# Side-chain changes in a nanobody designed against bacterial hemerythrin

Target, bacterial hemerythrin: MPLMVWNEKLSVGIAQFDEEHKQLVALVNQLFDAVQAGRSKEALGGILDSLVAYTKSHFTHEEEHFARLGYPDRDAHKAEHDALASQVLEVQRKYHAGATATLSMEVMNFLKNWLIKHIQGTDKKYGPFLKEKGVA

Starting nanobody (numbered sequentially, not by an antibody scheme): DVQLVESGGGLVQAGGSLRLSCAASGFTSDISLMYWGRQAPGKGREWVSGIFYDDGEIYYADSVKGRFTISRDNAKNTLYLQMNNLKPEDTALYYCARQREDRPFDSYWGQGTQVTVSS

Predicted starting complex, target first:
């Protein structure tokens, strides 16, 4: 069973960003599947690196739209992005520096809950605004 | 004030069964992740099975799927692990953990209960 299941409650109503959110869900699920299978530190590290890189790219892409279109809540949204990026970078750094061969269940639970909460709460707010500005 | 106390370990022959318990106390919230881990001699800690408390989803390490069953009794604040068809490679110190709400990358840990599976 995947750790995260895509459903319509996760949609922000913007096709491009829904696809990016689906990719984030897929990367979290790939990471958890590798943990369940007991895969090597190198394999887990590679998936974690991909998740971190895609998260940063995705956040930048949203923030660029917010700046271009004048999204009123862009500063608050970026602050949330910066906080999460800091946390996931710390996870990545500790993982590569540490002796452990796996990721903790606490980290997996954090990634799951953060992604759901951010998408359903914070990201959903931009959907009506971006649609009004002609982003589909 | 926070305590996790494991019990139910012991010596058992291969193919046998044991049921572990983890009594939790001193927690003010029931939204935390709880799970079983194990540590074999000379090896690192390995995740075994867990319950994500907010949605109640249950997960297992591939090495124990179909043999182990996790469950909980919320009224007793107790986590269980039913272990069937035990193998010598299941020999380990088994411990329960509960995620800290104030430091979500940390957990409270029990002292563990020894499971030894003879060949």
């Amino acid at each position: 069973m995947p750790l995260m299941v895509w459903n319509e409650k996760l949609s922000v109503g913007i096709a491009q960003f829904d696809e990016e959110h689906k990719q984030l869900v897929a990367l979290v699920n790939q990471l958890f599947d590798a943990v369940q299978a007991g895969r090597s530190k190198e394999a887990l590290g590679g998936i974690l690196d991909s998740l971190v890189a895609y998260t940063k790219s995705h956040f930048t892409h949203e923030e660029e739209h917010f700046a271009r279109l004048g999204y009123p809540d862009r500063d608050a949204h970026k602050a949330e992005h910066d906080a999460l990026a800091s946390q996931v970078l710390e996870v990545q750094r500790k993982y590569h520096a540490g002796a452990t061969a796996t990721l903790s269940m606490e980290v997996m639970n954090f990634l799951k809950n953060w992604l759901i909460k951010h998408i359903q709460g914070t990201d959903k707010k931009y959907g009506p605004f971006l649609k009004e500005k002609g982003v589909a | 004030d926070v305590q996790l106390v494991e019990s139910g370990g012991g010596l058992v022959q291969a193919g046998g069964s044991l049921r572990l318990s983890c009594a939790a106390s001193g927690f003010t919230s029931d939204i935390s992740l709880m799970y079983w881990g194990r540590q074999a001699p000379g090896k690192g800690r390995e995740w075994v099975s867990g319950i994500f408390y907010d949605d109640g989803e249950i997960y297992y390490a591939d090495s124990v799927k179909g043999r182990f069953t996790i469950s909980r009794d919320n009224a007793k604040n107790t986590l269980y692990l039913q272990m069937n068809n035990l193998k010598p490679e299941d020999t380990a110190l088994y411990y329960c953990a509960r995620q800290r709400e104030d430091r979500p990358f940390d957990s409270y840990w029990g002292q563990g209960t020894q499971v030894t599976v003879s060949s």

All structures and binding outcomes described here were predicted by computation, and none was measured.

## 1. Y59R

Y59R greatly reduced predicted binding relative to the starting design, which remained the baseline. In the binder's CDR2, Tyr59 had rested against target Met1, Leu3 and Phe32 and hydrogen-bonded to the backbone of Pro2. The mutant could not be placed reliably on the target. A flexible, charged arginine was probably a poor substitute for a ring on this nonpolar patch.

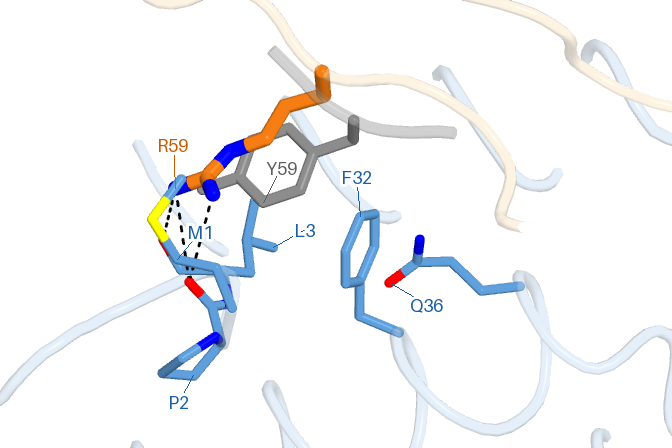
Y59R, with the old side chain in gray, the new one in orange, and target Met1, Pro2, Leu3, Phe32 and Gln36 in blue. Dashes in these pictures mark polar contacts in a single prediction; the text counts only contacts that most of the models share.

## 2. S107I

With S107I, predicted binding was sharply reduced, and the change was dropped. Ser107 of CDR3 had lain against target Glu106 and formed a hydrogen bond with it. No dependable complex emerged with isoleucine, which has no hydroxyl to offer a carboxylate and may also have crowded it.

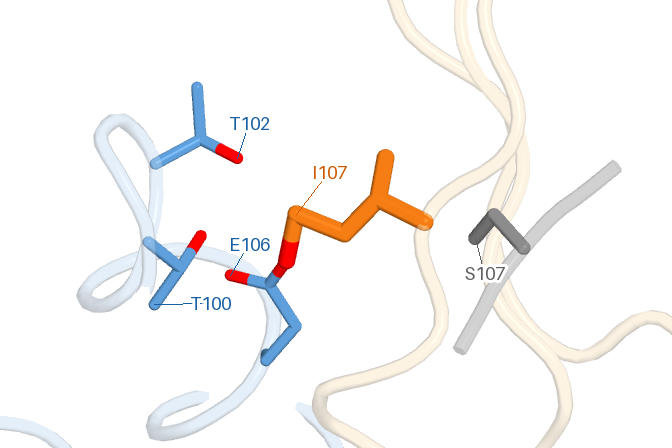
S107I beside target Thr100, Thr102 and Glu106.

## 3. Y59A+D106R

Y59A+D106R reduced predicted binding and was not kept. Binder Ala59 retained only a faint contact with target Leu3, while binder position 106 grazed target Glu106 as either aspartate or arginine. The nanobody shifted, and its framework Asp62 lost contact with target Gln36 and Ala37, including a backbone hydrogen bond to Gln36. Removal of the tyrosine was the likelier cause, although the changes were not separated.

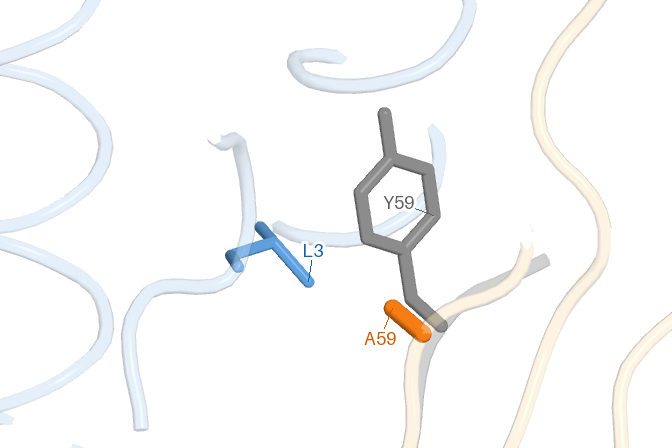
Y59A near target Leu3, with the old binder superimposed on the new pose.

## 4. F52D

Predicted binding was strongly reduced by F52D, so the baseline stood. The ring of CDR2 Phe52 had contacted target Leu3, Met105 and Asn109, whereas the mutant had no well-defined binding position. Aspartate would remove nonpolar surface and bring a charge near leucine and methionine, which cannot compensate it for losing water.

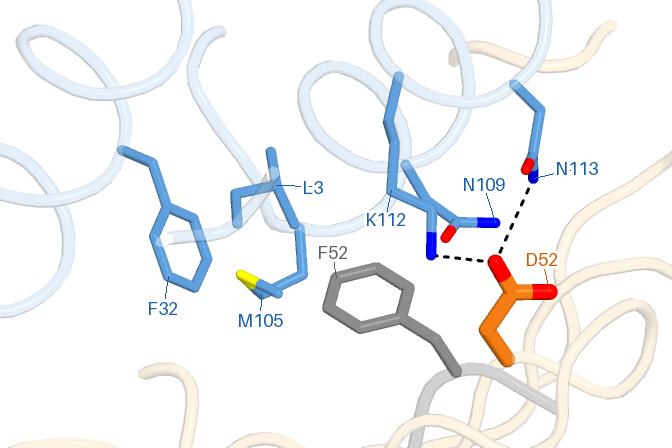
F52D among target Leu3, Phe32, Met105, Asn109, Lys112 and Asn113.

## 5. L33F

The L33F mutant showed reduced predicted binding and was set aside. Leu33 of CDR1 had touched target Met105, Glu106 and Asn109; phenylalanine kept Met105 and Asn109 but lost Glu106. A new hydrogen bond from binder Gln99 to the backbone of target Glu106 did not make up the difference. The larger, flat ring may have fitted this helical surface less well than leucine.

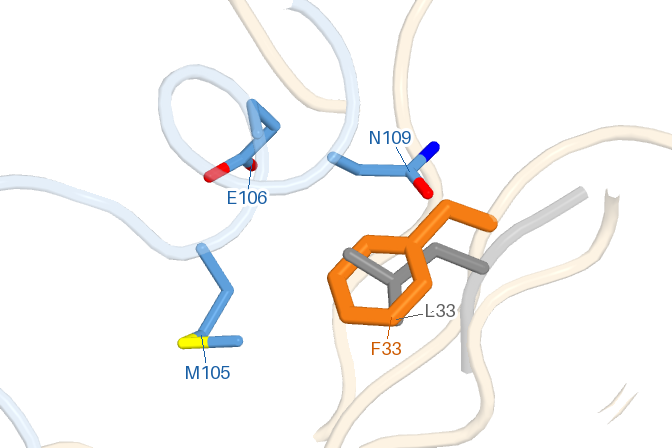
L33F against target Met105, Glu106 and Asn109.

## 6. F52H+P104M

Together, F52H+P104M greatly reduced predicted binding, and neither change was retained. Binder Phe52 had covered target Leu3, Met105 and Asn109, while CDR3 Pro104 had only brushed target Glu106. The mutant's placement was too uncertain to assign contacts. Histidine may have been too polar for its site, or losing proline may have loosened CDR3.

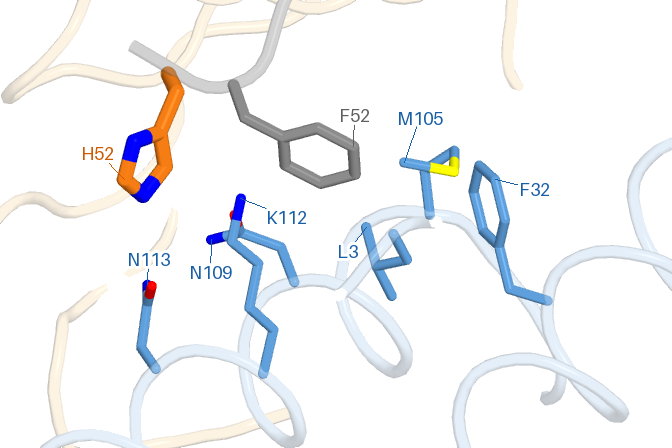
F52H with target Leu3, Phe32, Met105, Asn109, Lys112 and Asn113.

## 7. Q99T

Q99T improved predicted binding and became the baseline. Gln99 of CDR3 had leaned on target Glu106 and hydrogen-bonded to Asn109, whereas threonine made only marginal contact with Glu106. The contacts therefore did not explain the gain. A short, β-branched residue may have suited the base of the loop better.

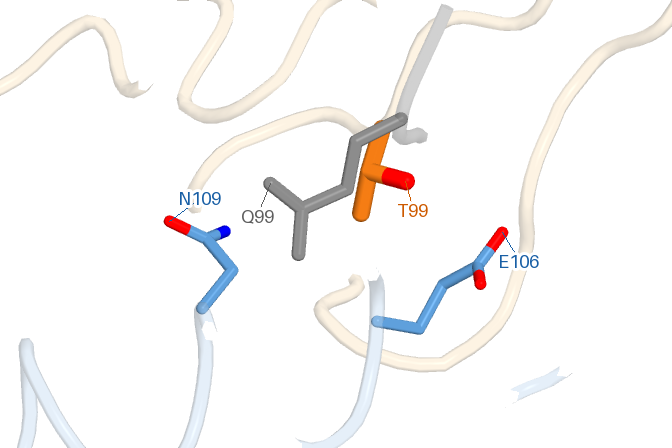
Q99T near target Glu106 and Asn109.

## 8. P104F

On the new baseline, P104F left predicted binding much reduced and was discarded. Binder Pro104 had by now settled against target Phe110. Phenylalanine kept that contact and also reached target Gln87 and Val91, but binder Phe105 lost its packing with target Phe110, as did binder Ser107 with target Glu106. The new ring apparently gained contacts at the expense of its neighbors in CDR3.

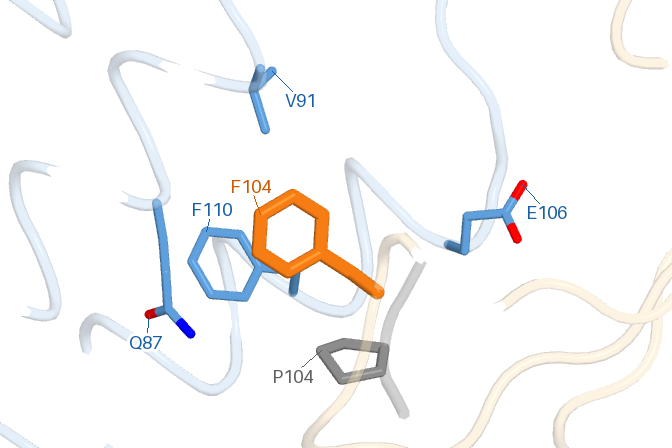
P104F with target Gln87, Val91, Glu106 and Phe110.

## 9. F52L

F52L severely reduced predicted binding, leaving the baseline in place. Binder Phe52 had contacted target Leu3, Met105, Asn109 and Lys112, but leucine yielded no trustworthy arrangement of the complex. Nonpolar character alone thus seemed insufficient here; the shorter, forked side chain may have lacked the necessary reach or shape.

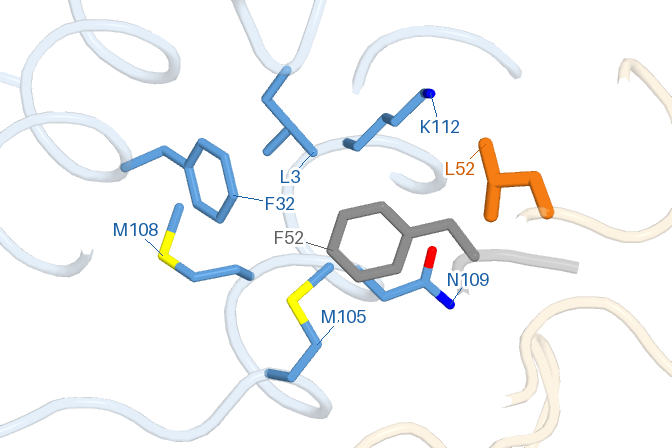
F52L among target Leu3, Phe32, Met105, Met108, Asn109 and Lys112.

## 10. F105Y

After F105Y, predicted binding was greatly reduced, and phenylalanine was retained. Phe105 of CDR3 had nestled against target Val91, Val107 and Phe110. The mutant could not be positioned with any certainty. Tyrosine adds only a hydroxyl, suggesting that this hydrophobic patch lacked either room or a hydrogen-bond partner for it.

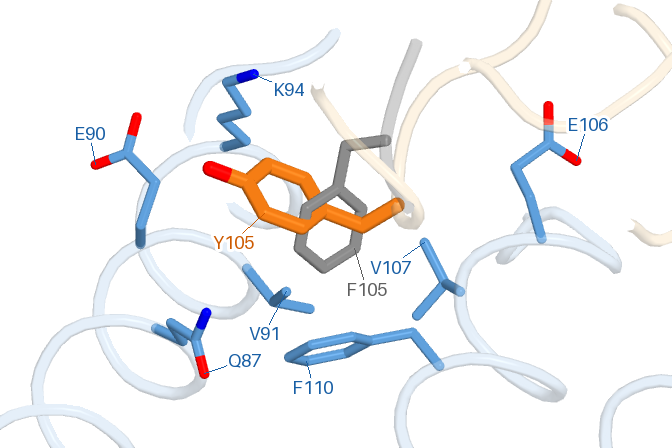
F105Y with nearby target residues, including Val91, Val107 and Phe110.

## 11. S32T+F52M

Predicted binding was improved by S32T+F52M, and both changes entered the baseline. In CDR1, Ser32 had hydrogen-bonded to target Asn109; threonine kept that link, added another through its own backbone, and also bonded to target Asn113. Binder Met52 still touched target Leu3 and Asn109 but exchanged Met105 and Lys112 for Met108. Binder Tyr59 gained a hydrogen bond to target Lys112 and lost its bond to the Pro2 backbone.

Long, unbranched methionine may have adapted where leucine could not, and threonine may have held its hydroxyl more firmly than serine. Neither change was tested alone, so the gain belonged to the pair.

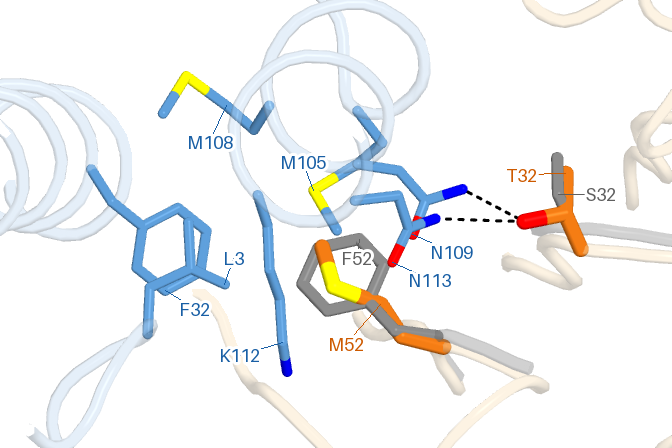
S32T+F52M with target Leu3, Phe32, Met105, Met108, Asn109, Lys112 and Asn113.

## 12. Y35L

Y35L left predicted binding essentially unchanged and was not carried forward. Tyr35 of CDR1 had contacted target Met105 and Glu106, with a hydrogen bond to the latter. Leucine kept only Met105, while a salt bridge appeared between binder Glu101 and target Lys117. Either the tyrosine's hydrogen bond contributed little, or the new charge pair offset its loss.

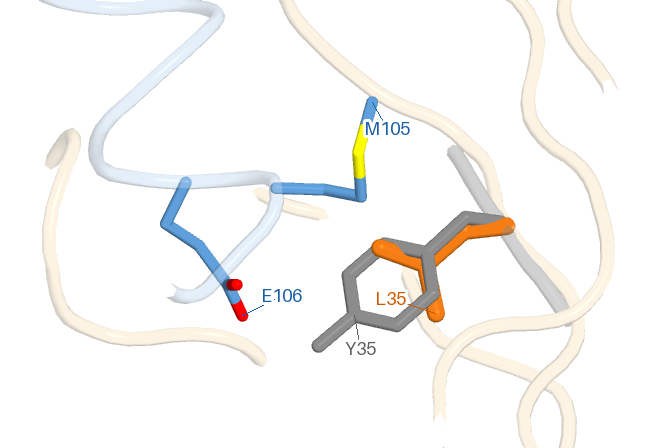
Y35L beside target Met105 and Glu106.

## 13. D54E

With D54E, predicted binding improved, giving a new baseline. Asp54 of CDR2 had scarcely reached target Asn113. Glutamate lay against that residue and formed a salt bridge with target Lys117. Since the charge was the same, the benefit probably came from the extra methylene, which brought the carboxylate within range of the lysine.

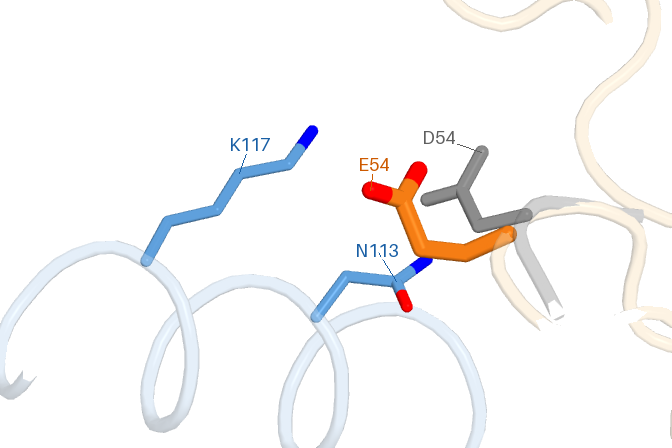
D54E with target Asn113 and Lys117.

## 14. Y35I+P104N

Y35I+P104N sharply reduced predicted binding and was rejected. Binder Tyr35 had engaged target Met105 and Glu106, and binder Pro104 had met target Phe110; the mutant gave no reliable complex. Because leucine had been tolerated at position 35, suspicion fell on replacing the rigid, nonpolar proline with asparagine. Isoleucine branches closer to the backbone than leucine, however, and could also have contributed.

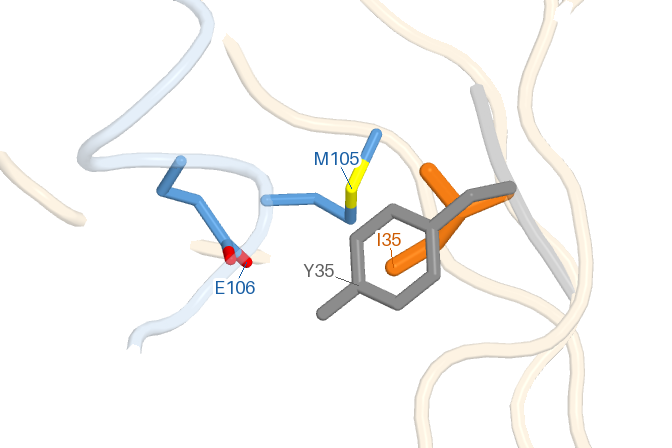
Y35I near target Met105 and Glu106, with the mutant superimposed on the baseline pose.

## 15. T32A+Y59W

For T32A+Y59W, predicted binding was greatly reduced, and the baseline held. Binder Thr32 had hydrogen-bonded to target Asn109 and Asn113. Binder Tyr59 had bonded to target Lys112 and the Leu3 backbone while resting on Leu3 and Phe32. The mutant's binding mode was unresolved. Each change removed a hydroxyl from the interface, and either could have been responsible.

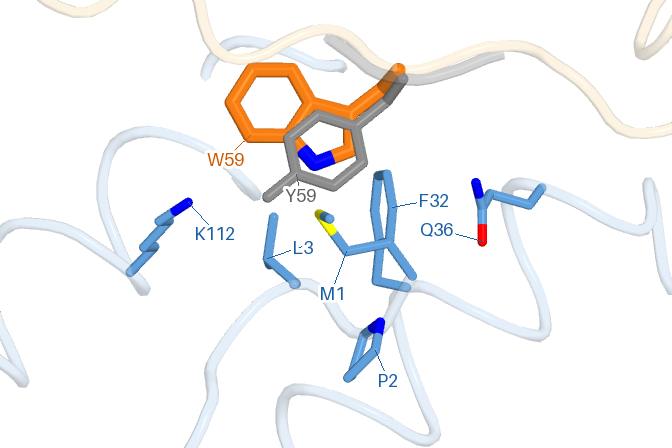
Y59W near target Met1, Pro2, Leu3, Phe32, Gln36 and Lys112, with the mutant overlaid on the baseline pose.

## 16. T99Y+F105E

The T99Y+F105E mutant had severely reduced predicted binding and was not adopted. Binder Thr99 had skimmed target Glu106, and binder Phe105 had sat against target Val107 and Phe110. No credible placement was found for the mutant. Glutamate would be expected to suit that hydrophobic patch poorly, and a bulky tyrosine may also have crowded the base of CDR3.

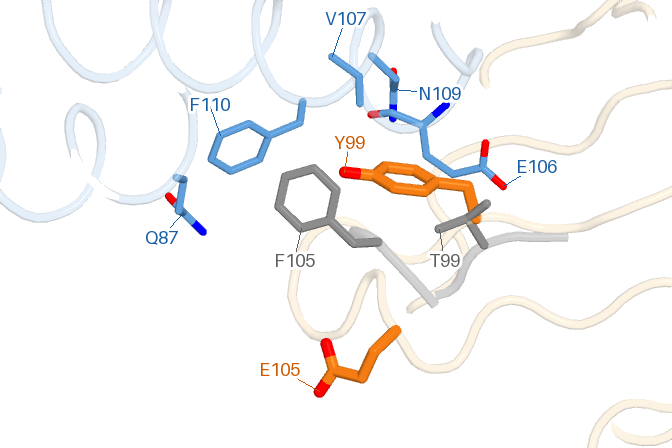
T99Y+F105E near target Gln87, Glu106, Val107, Asn109 and Phe110, with the mutant overlaid on the baseline pose.

## 17. S107H

S107H strongly reduced predicted binding, so serine stayed. Binder Ser107 had hydrogen-bonded to target Glu106, and the mutant's contacts could not be established. Histidine, unlike the isoleucine tried earlier, can donate a hydrogen bond, so the two results suggested that small size mattered at this position.

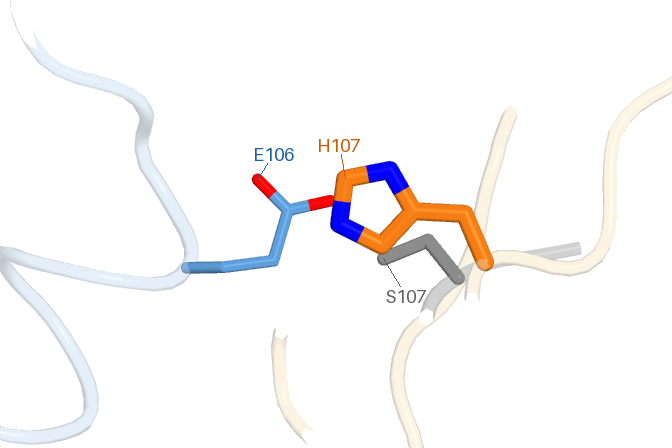
S107H beside target Glu106, with the mutant superimposed on the baseline pose.

## 18. Y59W

Predicted binding was greatly reduced by Y59W alone, and the change was dropped. Binder Trp59 kept the contacts with target Leu3 and Phe32 and added Met1, but lost tyrosine's hydrogen bonds to target Lys112 and the Leu3 backbone. A larger ring apparently could not replace those polar links. This change may therefore have been enough to account for the T32A+Y59W result, leaving the effect of T32A unknown.

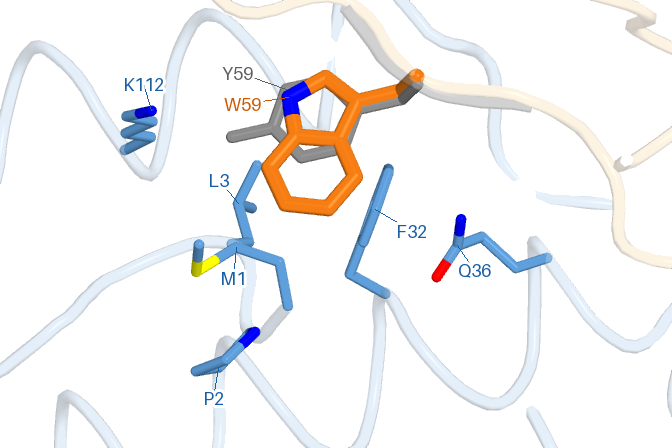
Y59W with target Met1, Pro2, Leu3, Phe32, Gln36 and Lys112.

## Final design and the target's preferences

The best design combined S32T+F52M+D54E+Q99T. Its predicted binding was greatly improved over the start, and its interface was modelled with confidence.

Final nanobody: DVQLVESGGGLVQAGGSLRLSCAASGFTSDITLMYWGRQAPGKGREWVSGIMYEDGEIYYADSVKGRFTISRDNAKNTLYLQMNNLKPEDTALYYCARTREDRPFDSYWGQGTQVTVSS

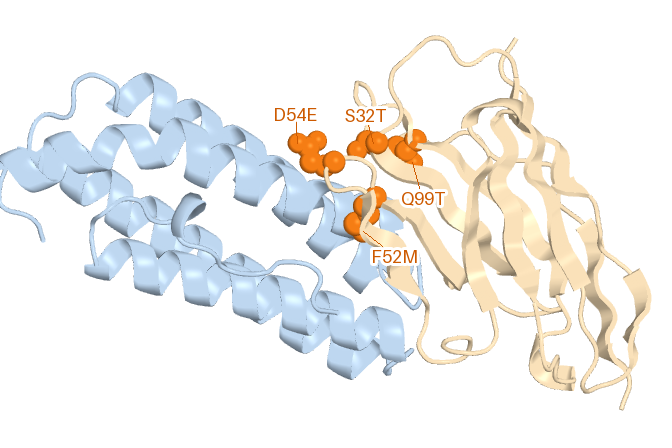
The whole final complex, with the target in pale blue, the binder in pale orange, and side chains that differ from the start as orange spheres.

The predictions favored closely fitted side chains over the target's nonpolar patches. Binder Pro104 and Phe105 covered target Phe110, with Phe105 also reaching Val107, and binder Leu33 and Tyr35 lay over target Met105 and Glu106. Leucine was tolerated at position 35. Binder position 52, facing target Leu3, accepted phenylalanine or, alongside Thr32, methionine. Position 59 favored tyrosine, probably for its ring and hydroxyl together. Framework Trp47, Tyr60 and Asp62 engaged the region around target Gln36 but were never varied.

Among polar contacts, the predictions favored small hydroxyl-bearing residues: binder Thr32 facing target Asn109 and Asn113, and binder Ser107 facing target Glu106. They also favored acids able to reach the target's lysines, with binder Glu54 and Glu101 pairing with Lys117 and binder Asp55 with Lys112. Compact threonine was preferred at binder position 99 despite making little contact.

On the binder, the predictions argued against polar residues or leucine at 52, a hydroxyl or charge at 105, replacement of Tyr59, and added bulk at 33, 104 or 107. They favored modest adjustments of length and shape that left the neighboring interface largely intact.